The target was an XRE family transcriptional regulator from Bacillaceae, possibly a single domain of it.

Target sequence: MANYIESKLYNVVIGIKIRKLRTERKWTQEELAFRAGMDVTYISDLENGKRNPTNITMKAVAEALEIEYNEIYPTPEEIKEYN

Starting nanobody, numbered sequentially: QVQLVESGGGLVQAGDSLTLSCAASGRISSILALGWFRQHPGKEREFVASIYVIDGSTYYADSVKGRFTISRDDVKNMVYLQMNSLKPEDTAVYYCAAVATVVRGGVSYLEIYWGQGTQVTVSS

A model of the two together, with the target as the first chain:
Amino acid sequence: MANYIESKLYNVVIGIKIRKLRTERKWTQEELAFRAGMDVTYISDLENGKRNPTNITMKAVAEALEIEYNEIYPTPEEIKEYN
Amino acid sequence: QVQLVESGGGLVQAGDSLTLSCAASGRISSILALGWFRQHPGKEREFVASIYVIDGSTYYADSVKGRFTISRDDVKNMVYLQMNSLKPEDTAVYYCAAVATVVRGGVSYLEIYWGQGTQVTVSS
């Protein structure tokens, strides 16, 4: 139960961070999807916390955003913030 | 490792059609998607259209849906943007773009390649 709740919250925080980073650049989801080489629906689902992203997915998104991909992964402090 | 060269820009009247072309060369087998962006005077570059290599899926900015069509010729390594019903607000420098994989030391990275741009001016 705790691991499931933490897993759902983890994906939600990832989605929020991605949306924030994208909107700071004034990019549409189509632009991020293009830059990440991914389907637009997948980017939308990811931002809304509807997917468990793989490490490969996270790497591609981070590269598209031109950041270190650890900046997308939630810290324990960030997870607590959304509890 | 990927070079992109646009052509076909110019001055046209509102309501006219224009086709932009982009020739891709270099490591073209690594390209995942091709697209068009544009930059209006004094503004940041914005997405226009994309086409994905694996399945041919296309996507468009809302401002161009129904008027612009992206297409690709695999044999010639060309990507096209057919622009119909042009409006003064379509005036911009248009850039071809490609997203491709690059493998370094056994690790795969994404890189984005840009053309030099071609001016499209639509007068009223």

All structures and binding effects described here were computed, not measured.

## Step 1

Ala97Val+Leu110Phe altered two CDR3 residues of the starting design, the initial reference. Ala97 had packed on target Phe34, while Leu110 lay against target Ala36 and Ala60 and hydrogen-bonded through its backbone to Glu63. Predicted target engagement was reduced relative to the reference. The variant could not be placed reliably, perhaps because one or both larger side chains crowded the interface.

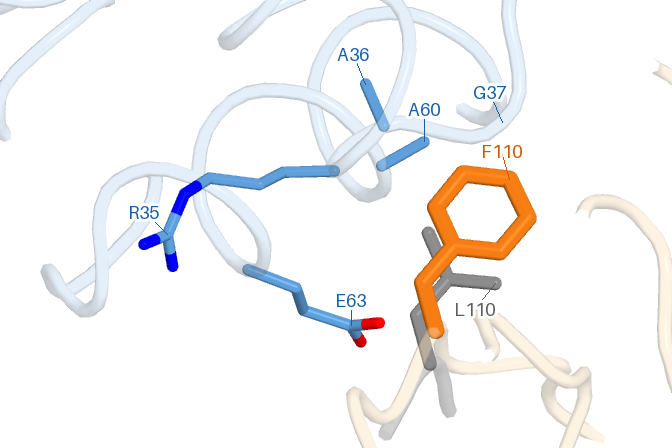
Leu110Phe, overlaid on the earlier pose, near target Ala36, Ala60 and Glu63 (old side chain gray, new orange, target blue). Only one of the repeated predictions is pictured each time, with dashes for its possible hydrogen bonds; the description keeps to bonds found in a majority of the models.

## Step 2

Tyr52Leu+Asp55Arg changed CDR2. Tyr52 had packed on target Met38 and hydrogen-bonded to the target backbone at Ala33, Phe34 and Met38; Asp55 had no stable contact. The variant ranked better in prediction and became the reference. Leu52 packed on Met38 and Asp39, Arg55 formed a salt bridge with Asp39, and binder Val99 gained contacts with Phe34 and Arg35. Reversing the charge near an acidic target residue plausibly helped, although the mutations were not separated.

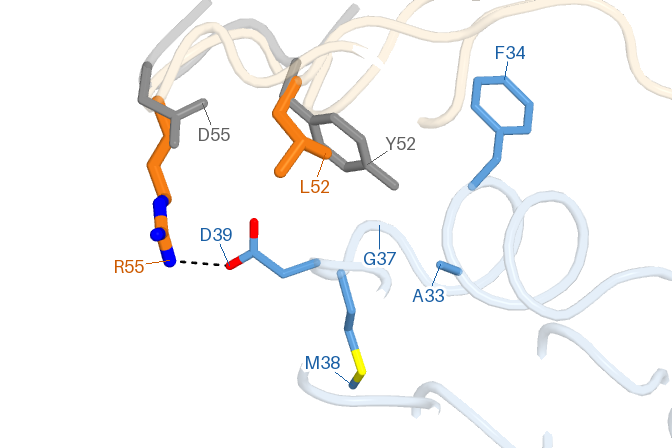
Tyr52Leu+Asp55Arg with target Phe34, Met38 and Asp39.

## Step 3

Tyr59Phe+Leu110Ile paired CDR2 and CDR3 mutations. Binder Tyr59 had hydrogen-bonded to target Asp39 and packed on Val40, and Leu110 had covered target Ala36 and Ala60. When both were introduced, predicted binding was greatly weakened. No dependable pose emerged. The missing hydroxyl or isoleucine's branch near the backbone could have been responsible.

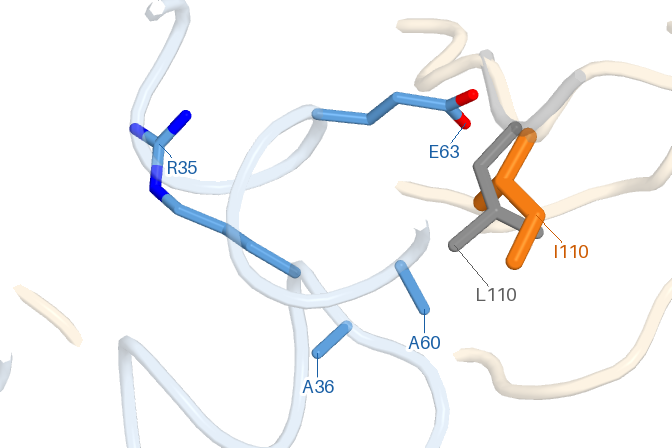
Leu110Ile, overlaid on the earlier pose, near target Ala36 and Ala60.

## Step 4

Tyr59Arg+Leu110Glu put charges at the same positions, which had contacted target Asp39 and Val40, and Ala36, Ala60 and Glu63, respectively. Modelled engagement fell far below that of the reference. The binding geometry was uncertain. Glutamate probably suited neither the two alanines nor acidic Glu63, and arginine lacked the tyrosine ring.

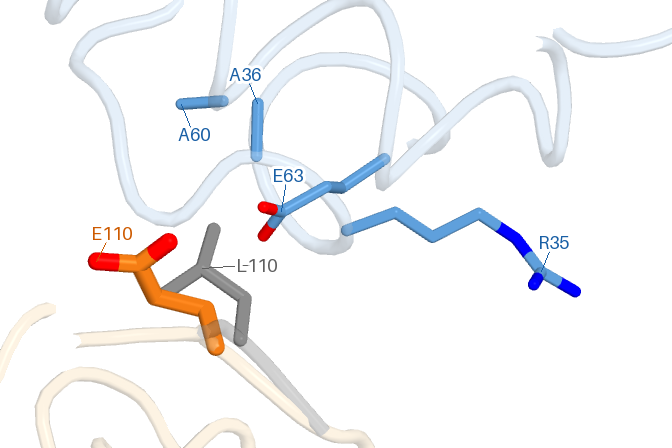
Leu110Glu, overlaid on the earlier pose, near target Ala36, Ala60 and Glu63.

## Step 5

Ala33Thr replaced a CDR1 alanine that had packed on target Phe34. The predicted comparison favored the variant, which became the reference. Thr33 kept that packing, hydrogen-bonded to the Phe34 backbone and reached target Gly37, as did binder Leu32. A small hydroxyl-bearing side chain apparently suited the exposed backbone where this target helix gave way to a loop.

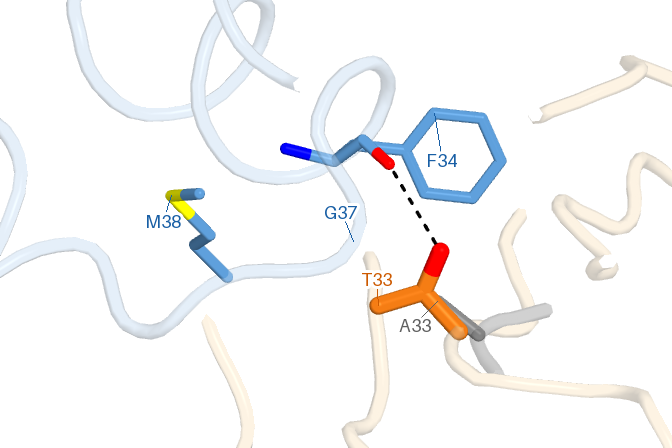
Ala33Thr with target Phe34, Gly37 and Met38.

## Step 6

Tyr59Leu+Ser108Tyr replaced the binder tyrosine contacting target Asp39 and Val40, and a CDR3 serine whose backbone hydrogen-bonded to target Lys59. With these mutations, computed binding was much weaker. Tyr108 kept the backbone bond, and Leu59 packed on Glu30 and Val40 but no longer bonded to Asp39. That loss was a likely cost, though the bulk of Tyr108 may have contributed.

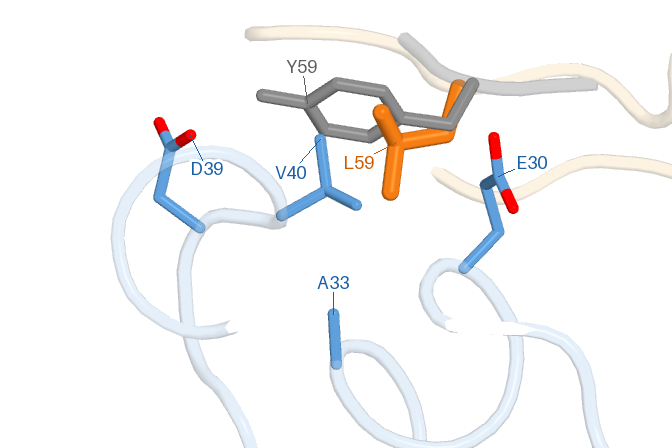
Tyr59Leu with target Glu30, Asp39 and Val40.

## Step 7

Leu32Tyr enlarged the CDR1 residue resting on target Gly37. Its effect on predicted engagement was a large reduction. Tyr32 only grazed Gly37, suggesting that the rigid ring could not settle against the loop as leucine had.

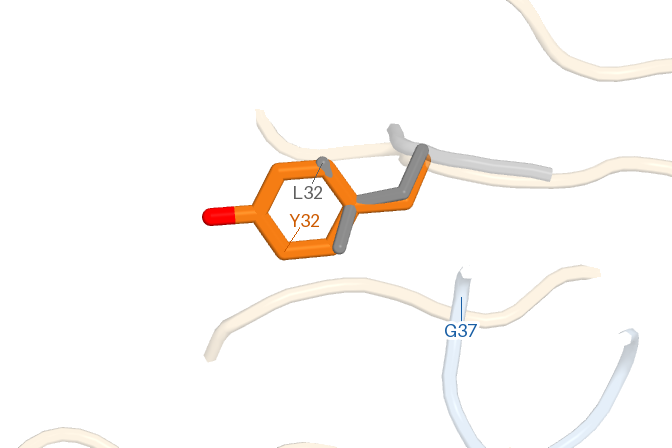
Leu32Tyr with target Gly37.

## Step 8

Leu52Tyr+Ile112Leu restored the original CDR2 tyrosine and altered CDR3. Leu52 had packed on target Met38 and Asp39, and Ile112 on Arg35. The variant was predicted to be better and became the reference. Tyr52 packed on the same loop residues without regaining its original hydrogen bonds, Leu112 lay against target Phe34, and binder Tyr59 gained Glu30. Closer nonpolar fit at either mutated position could have explained the gain.

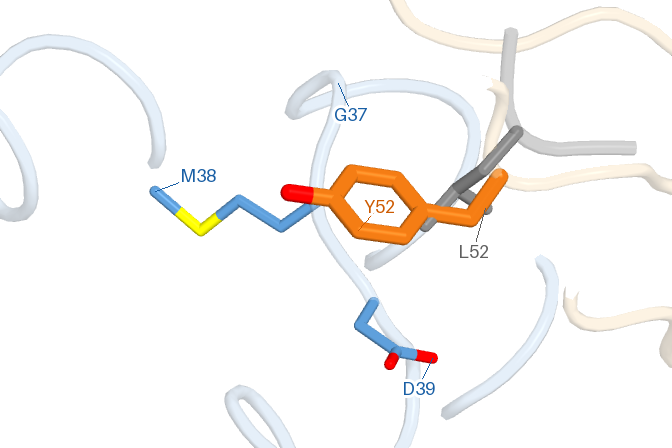
Leu52Tyr with target Gly37, Met38 and Asp39.

## Step 9

Tyr59Phe+Leu112Gly removed a hydroxyl from the binder residue contacting target Glu30, Asp39 and Val40, and deleted a side chain lying on Phe34. When the pair was introduced, predicted binding was weakened. Phe59 retained only Val40, and Gly112 made no lasting contact. Binder Ser57 picked up a hydrogen bond to Asp39, apparently without making up for the losses.

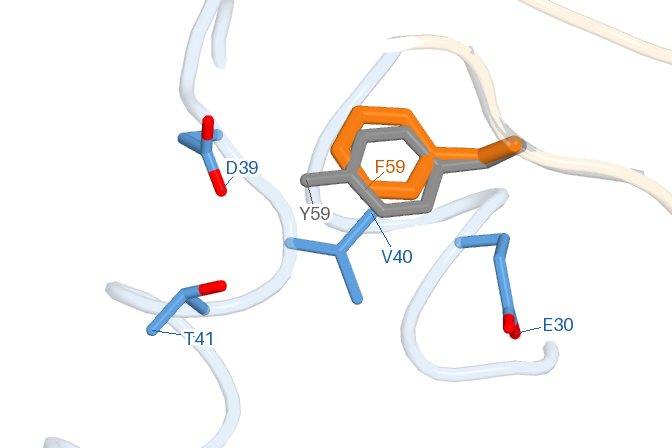
Tyr59Phe with target Glu30, Asp39 and Val40.

## Step 10

Thr33Glu+Ala98Gly replaced the binder threonine engaging target Phe34 and Gly37, and a CDR3 alanine that brushed Phe34. Computed engagement was sharply reduced relative to the reference. No credible pose was obtained. A carboxylate would probably be repelled by backbone carbonyls at the helix end, and glycine may have loosened CDR3.

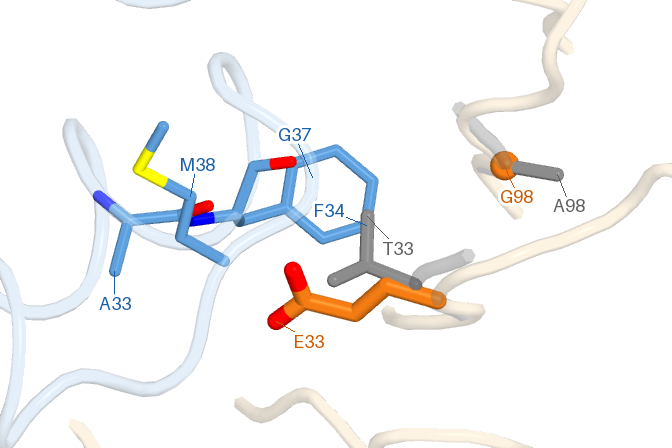
Thr33Glu+Ala98Gly, overlaid on the earlier pose, near target Phe34 and Gly37.

## Step 11

Leu34Ile+Tyr109Val changed two marginal contacts: binder Leu34 in CDR1 with target Phe34, and Tyr109 in CDR3 with target Lys59 and Glu63. The variant was roughly equivalent in prediction, and the reference was kept. Both contacts stayed marginal, consistent with peripheral roles. Leu112 lost its packing on Phe34 at no evident cost.

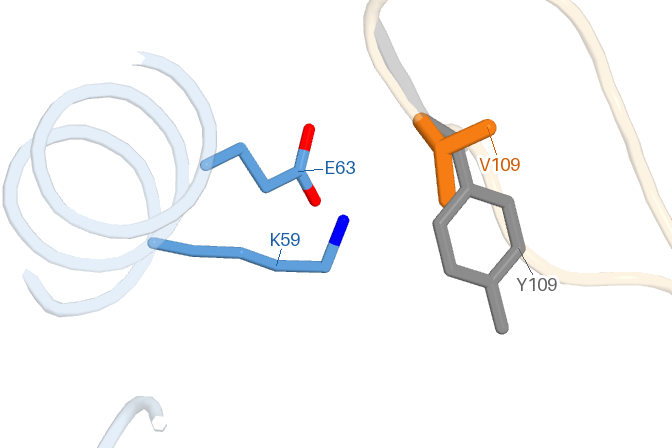
Tyr109Val with target Lys59 and Glu63.

## Step 12

Tyr52Lys replaced the binder ring covering target Met38 and Asp39. With this mutation, expected binding was greatly weakened. The complex could not be modelled with confidence. Despite the nearby acid, the site seemed to need the nonpolar bulk that tyrosine or leucine provided.

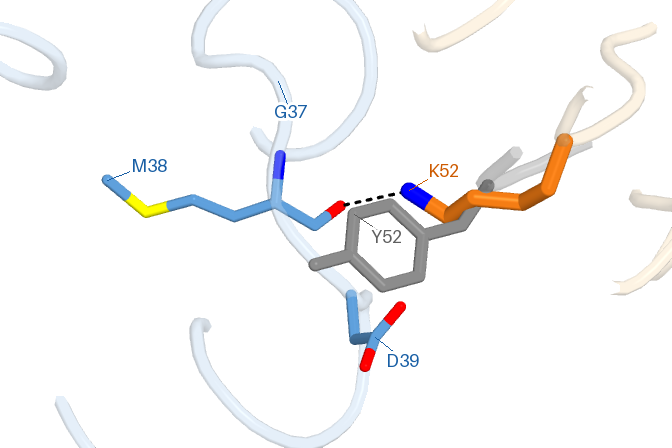
Tyr52Lys with target Gly37, Met38 and Asp39.

## Step 13

Thr33Asp altered only the binder residue that hydrogen-bonded to the target Phe34 backbone and packed on Phe34 and Gly37. Predicted engagement dropped steeply. No reliable pose remained. Although similar in size, aspartate lacked threonine's methyl group and hydrogen-bond donor, and probably placed its charge against backbone carbonyls.

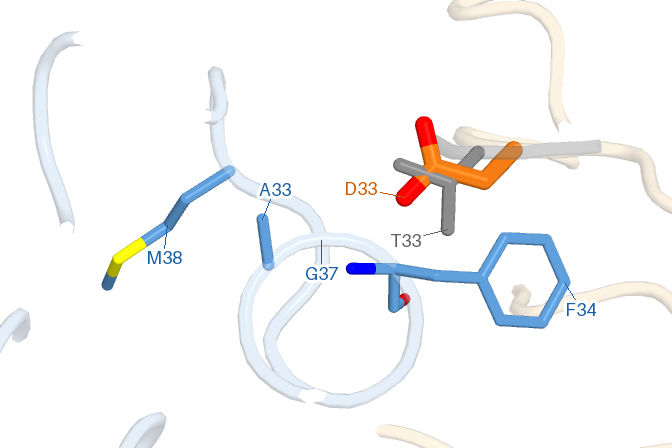
Thr33Asp with target Phe34, Gly37 and Met38.

## Step 14

Thr33Ala+Tyr109Phe removed hydroxyls from the binder residue bonded to target Phe34 and from one skimming target Lys59 and Glu63. The prediction ranked the variant far below the reference. Its placement was uncertain. Loss of Thr33 was the likelier cause, given Step 5, although earlier designs had held a pose with alanine there, so the size of the drop was unexplained.

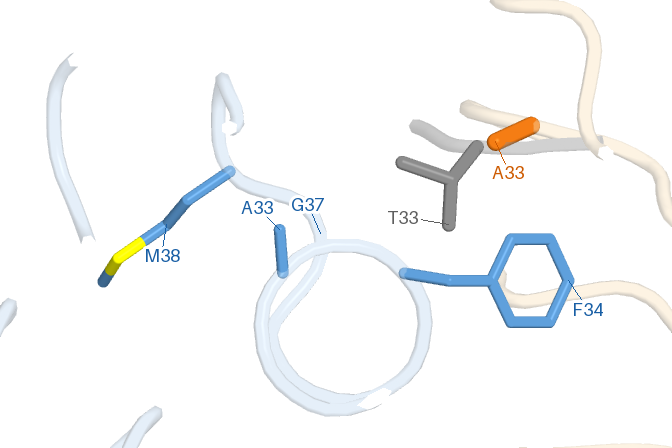
Thr33Ala with target Phe34, Gly37 and Met38.

## Step 15

Gly35Leu+Arg55Gln replaced a CDR1 glycine at the edge of target Phe34 and the arginine paired with target Asp39. When both were introduced, modelled binding was much weaker. No convincing pose was found. Glutamine could not form the salt bridge, and leucine may have crowded the Phe34 site or the nanobody itself.

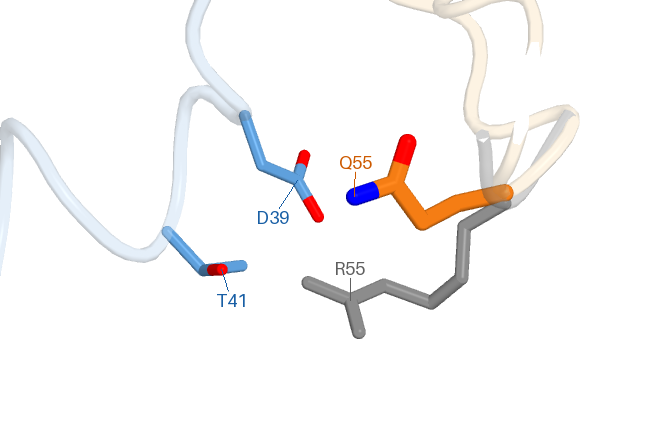
Arg55Gln, overlaid on the earlier pose, near target Asp39 and Thr41.

## Step 16

Arg55Ser+Leu112Ile changed the binder's salt bridge partner for target Asp39 and a residue packed on Phe34. Predicted engagement was reduced relative to the reference. Ser55 scarcely reached Asp39, whereas Ile112 still packed on Phe34, pointing to the lost charge pair as the likelier cost.

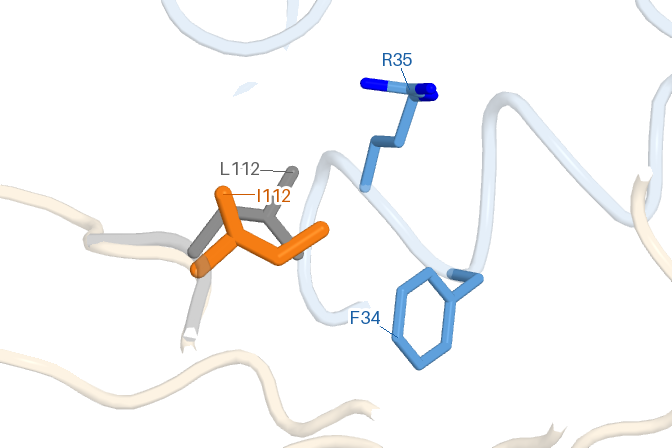
Leu112Ile with target Phe34 and Arg35.

## Step 17

Val107Ile+Tyr109Phe altered two CDR3 residues that lightly touched target Lys59, with Tyr109 also near Glu63. The computed comparison showed about equal binding, and the reference stayed. Both contacts remained slight. This apparent tolerance of Phe109 further implicated Thr33Ala in Step 14.

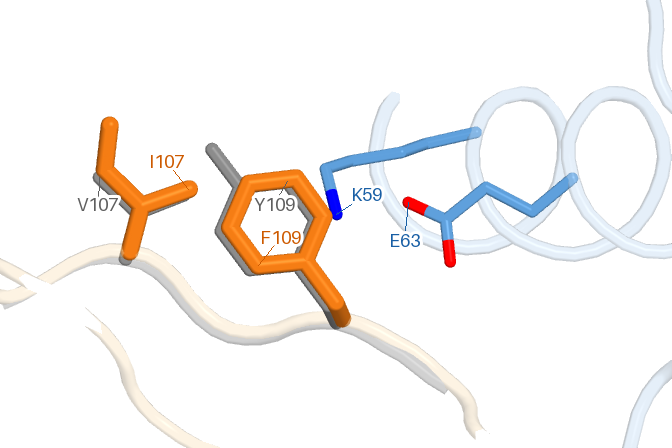
Val107Ile+Tyr109Phe with target Lys59 and Glu63.

## Step 18

Thr33Gly+Tyr52Gly deleted the binder side chains contacting target Phe34 and Gly37, and Met38 and Asp39, respectively. With both mutations, predicted binding was severely weakened. The variant had no well-defined pose, probably because much of its hold on the helix end and adjoining loop was gone.

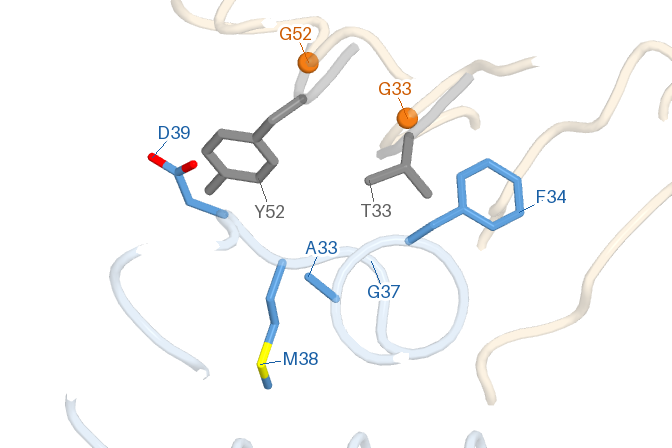
Thr33Gly+Tyr52Gly, overlaid on the earlier pose, near target Phe34, Gly37, Met38 and Asp39.

## Final design

The best design was the Step 8 reference, which differed from the start by Ala33Thr+Asp55Arg+Ile112Leu. Its interface was modelled with confidence, and its predicted binding was far better than that of the start.

Final sequence: QVQLVESGGGLVQAGDSLTLSCAASGRISSILTLGWFRQHPGKEREFVASIYVIRGSTYYADSVKGRFTISRDDVKNMVYLQMNSLKPEDTAVYYCAAVATVVRGGVSYLELYWGQGTQVTVSS

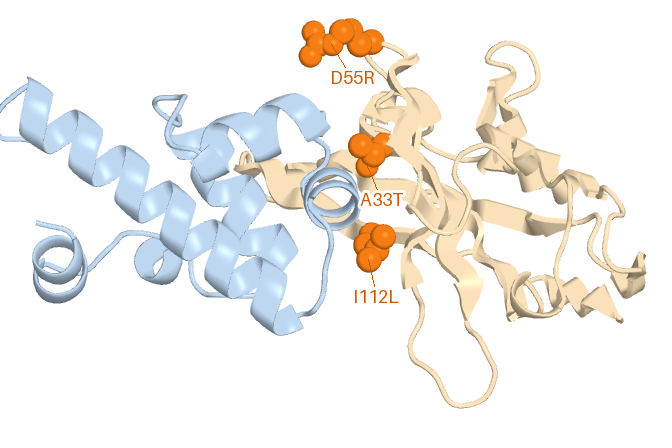
The final complex, with the target pale blue, the binder pale orange and side chains differing from the start as orange spheres.

## What the predictions favored

The predictions favored a close, mostly nonpolar enclosure of target Phe34, supplied by binder Thr33, Phe37, Ser50, Ala97, Val99 and Leu112. Framework residues Phe37 and Phe47 covered target Glu31, with Phe47 also on Glu30, but neither was varied. At the helix end, the clearest preference was for small, neutral, hydrogen-bonding threonine at binder position 33, with leucine beside it on target Gly37.

Along target Met38, Asp39 and Val40, the models favored tyrosine or leucine at binder position 52, positively charged arginine at 55, and tyrosine at 59 for both packing and a hydrogen bond. On the other side, Leu110 fitted target Ala36 and Ala60, while the CDR3 backbone bonded to Lys59 and Glu63. Support for Arg55, Tyr59 and Leu110 came only from paired mutations. Binder positions 34, 107 and 109 tolerated the hydrophobic substitutions tried.

The predictions argued against an acid at binder position 33, lysine at 52 and tyrosine at 32. Less directly, they disfavored giving up either polar contact with target Asp39, adding bulk at binder positions 35 or 97, and replacing Leu110.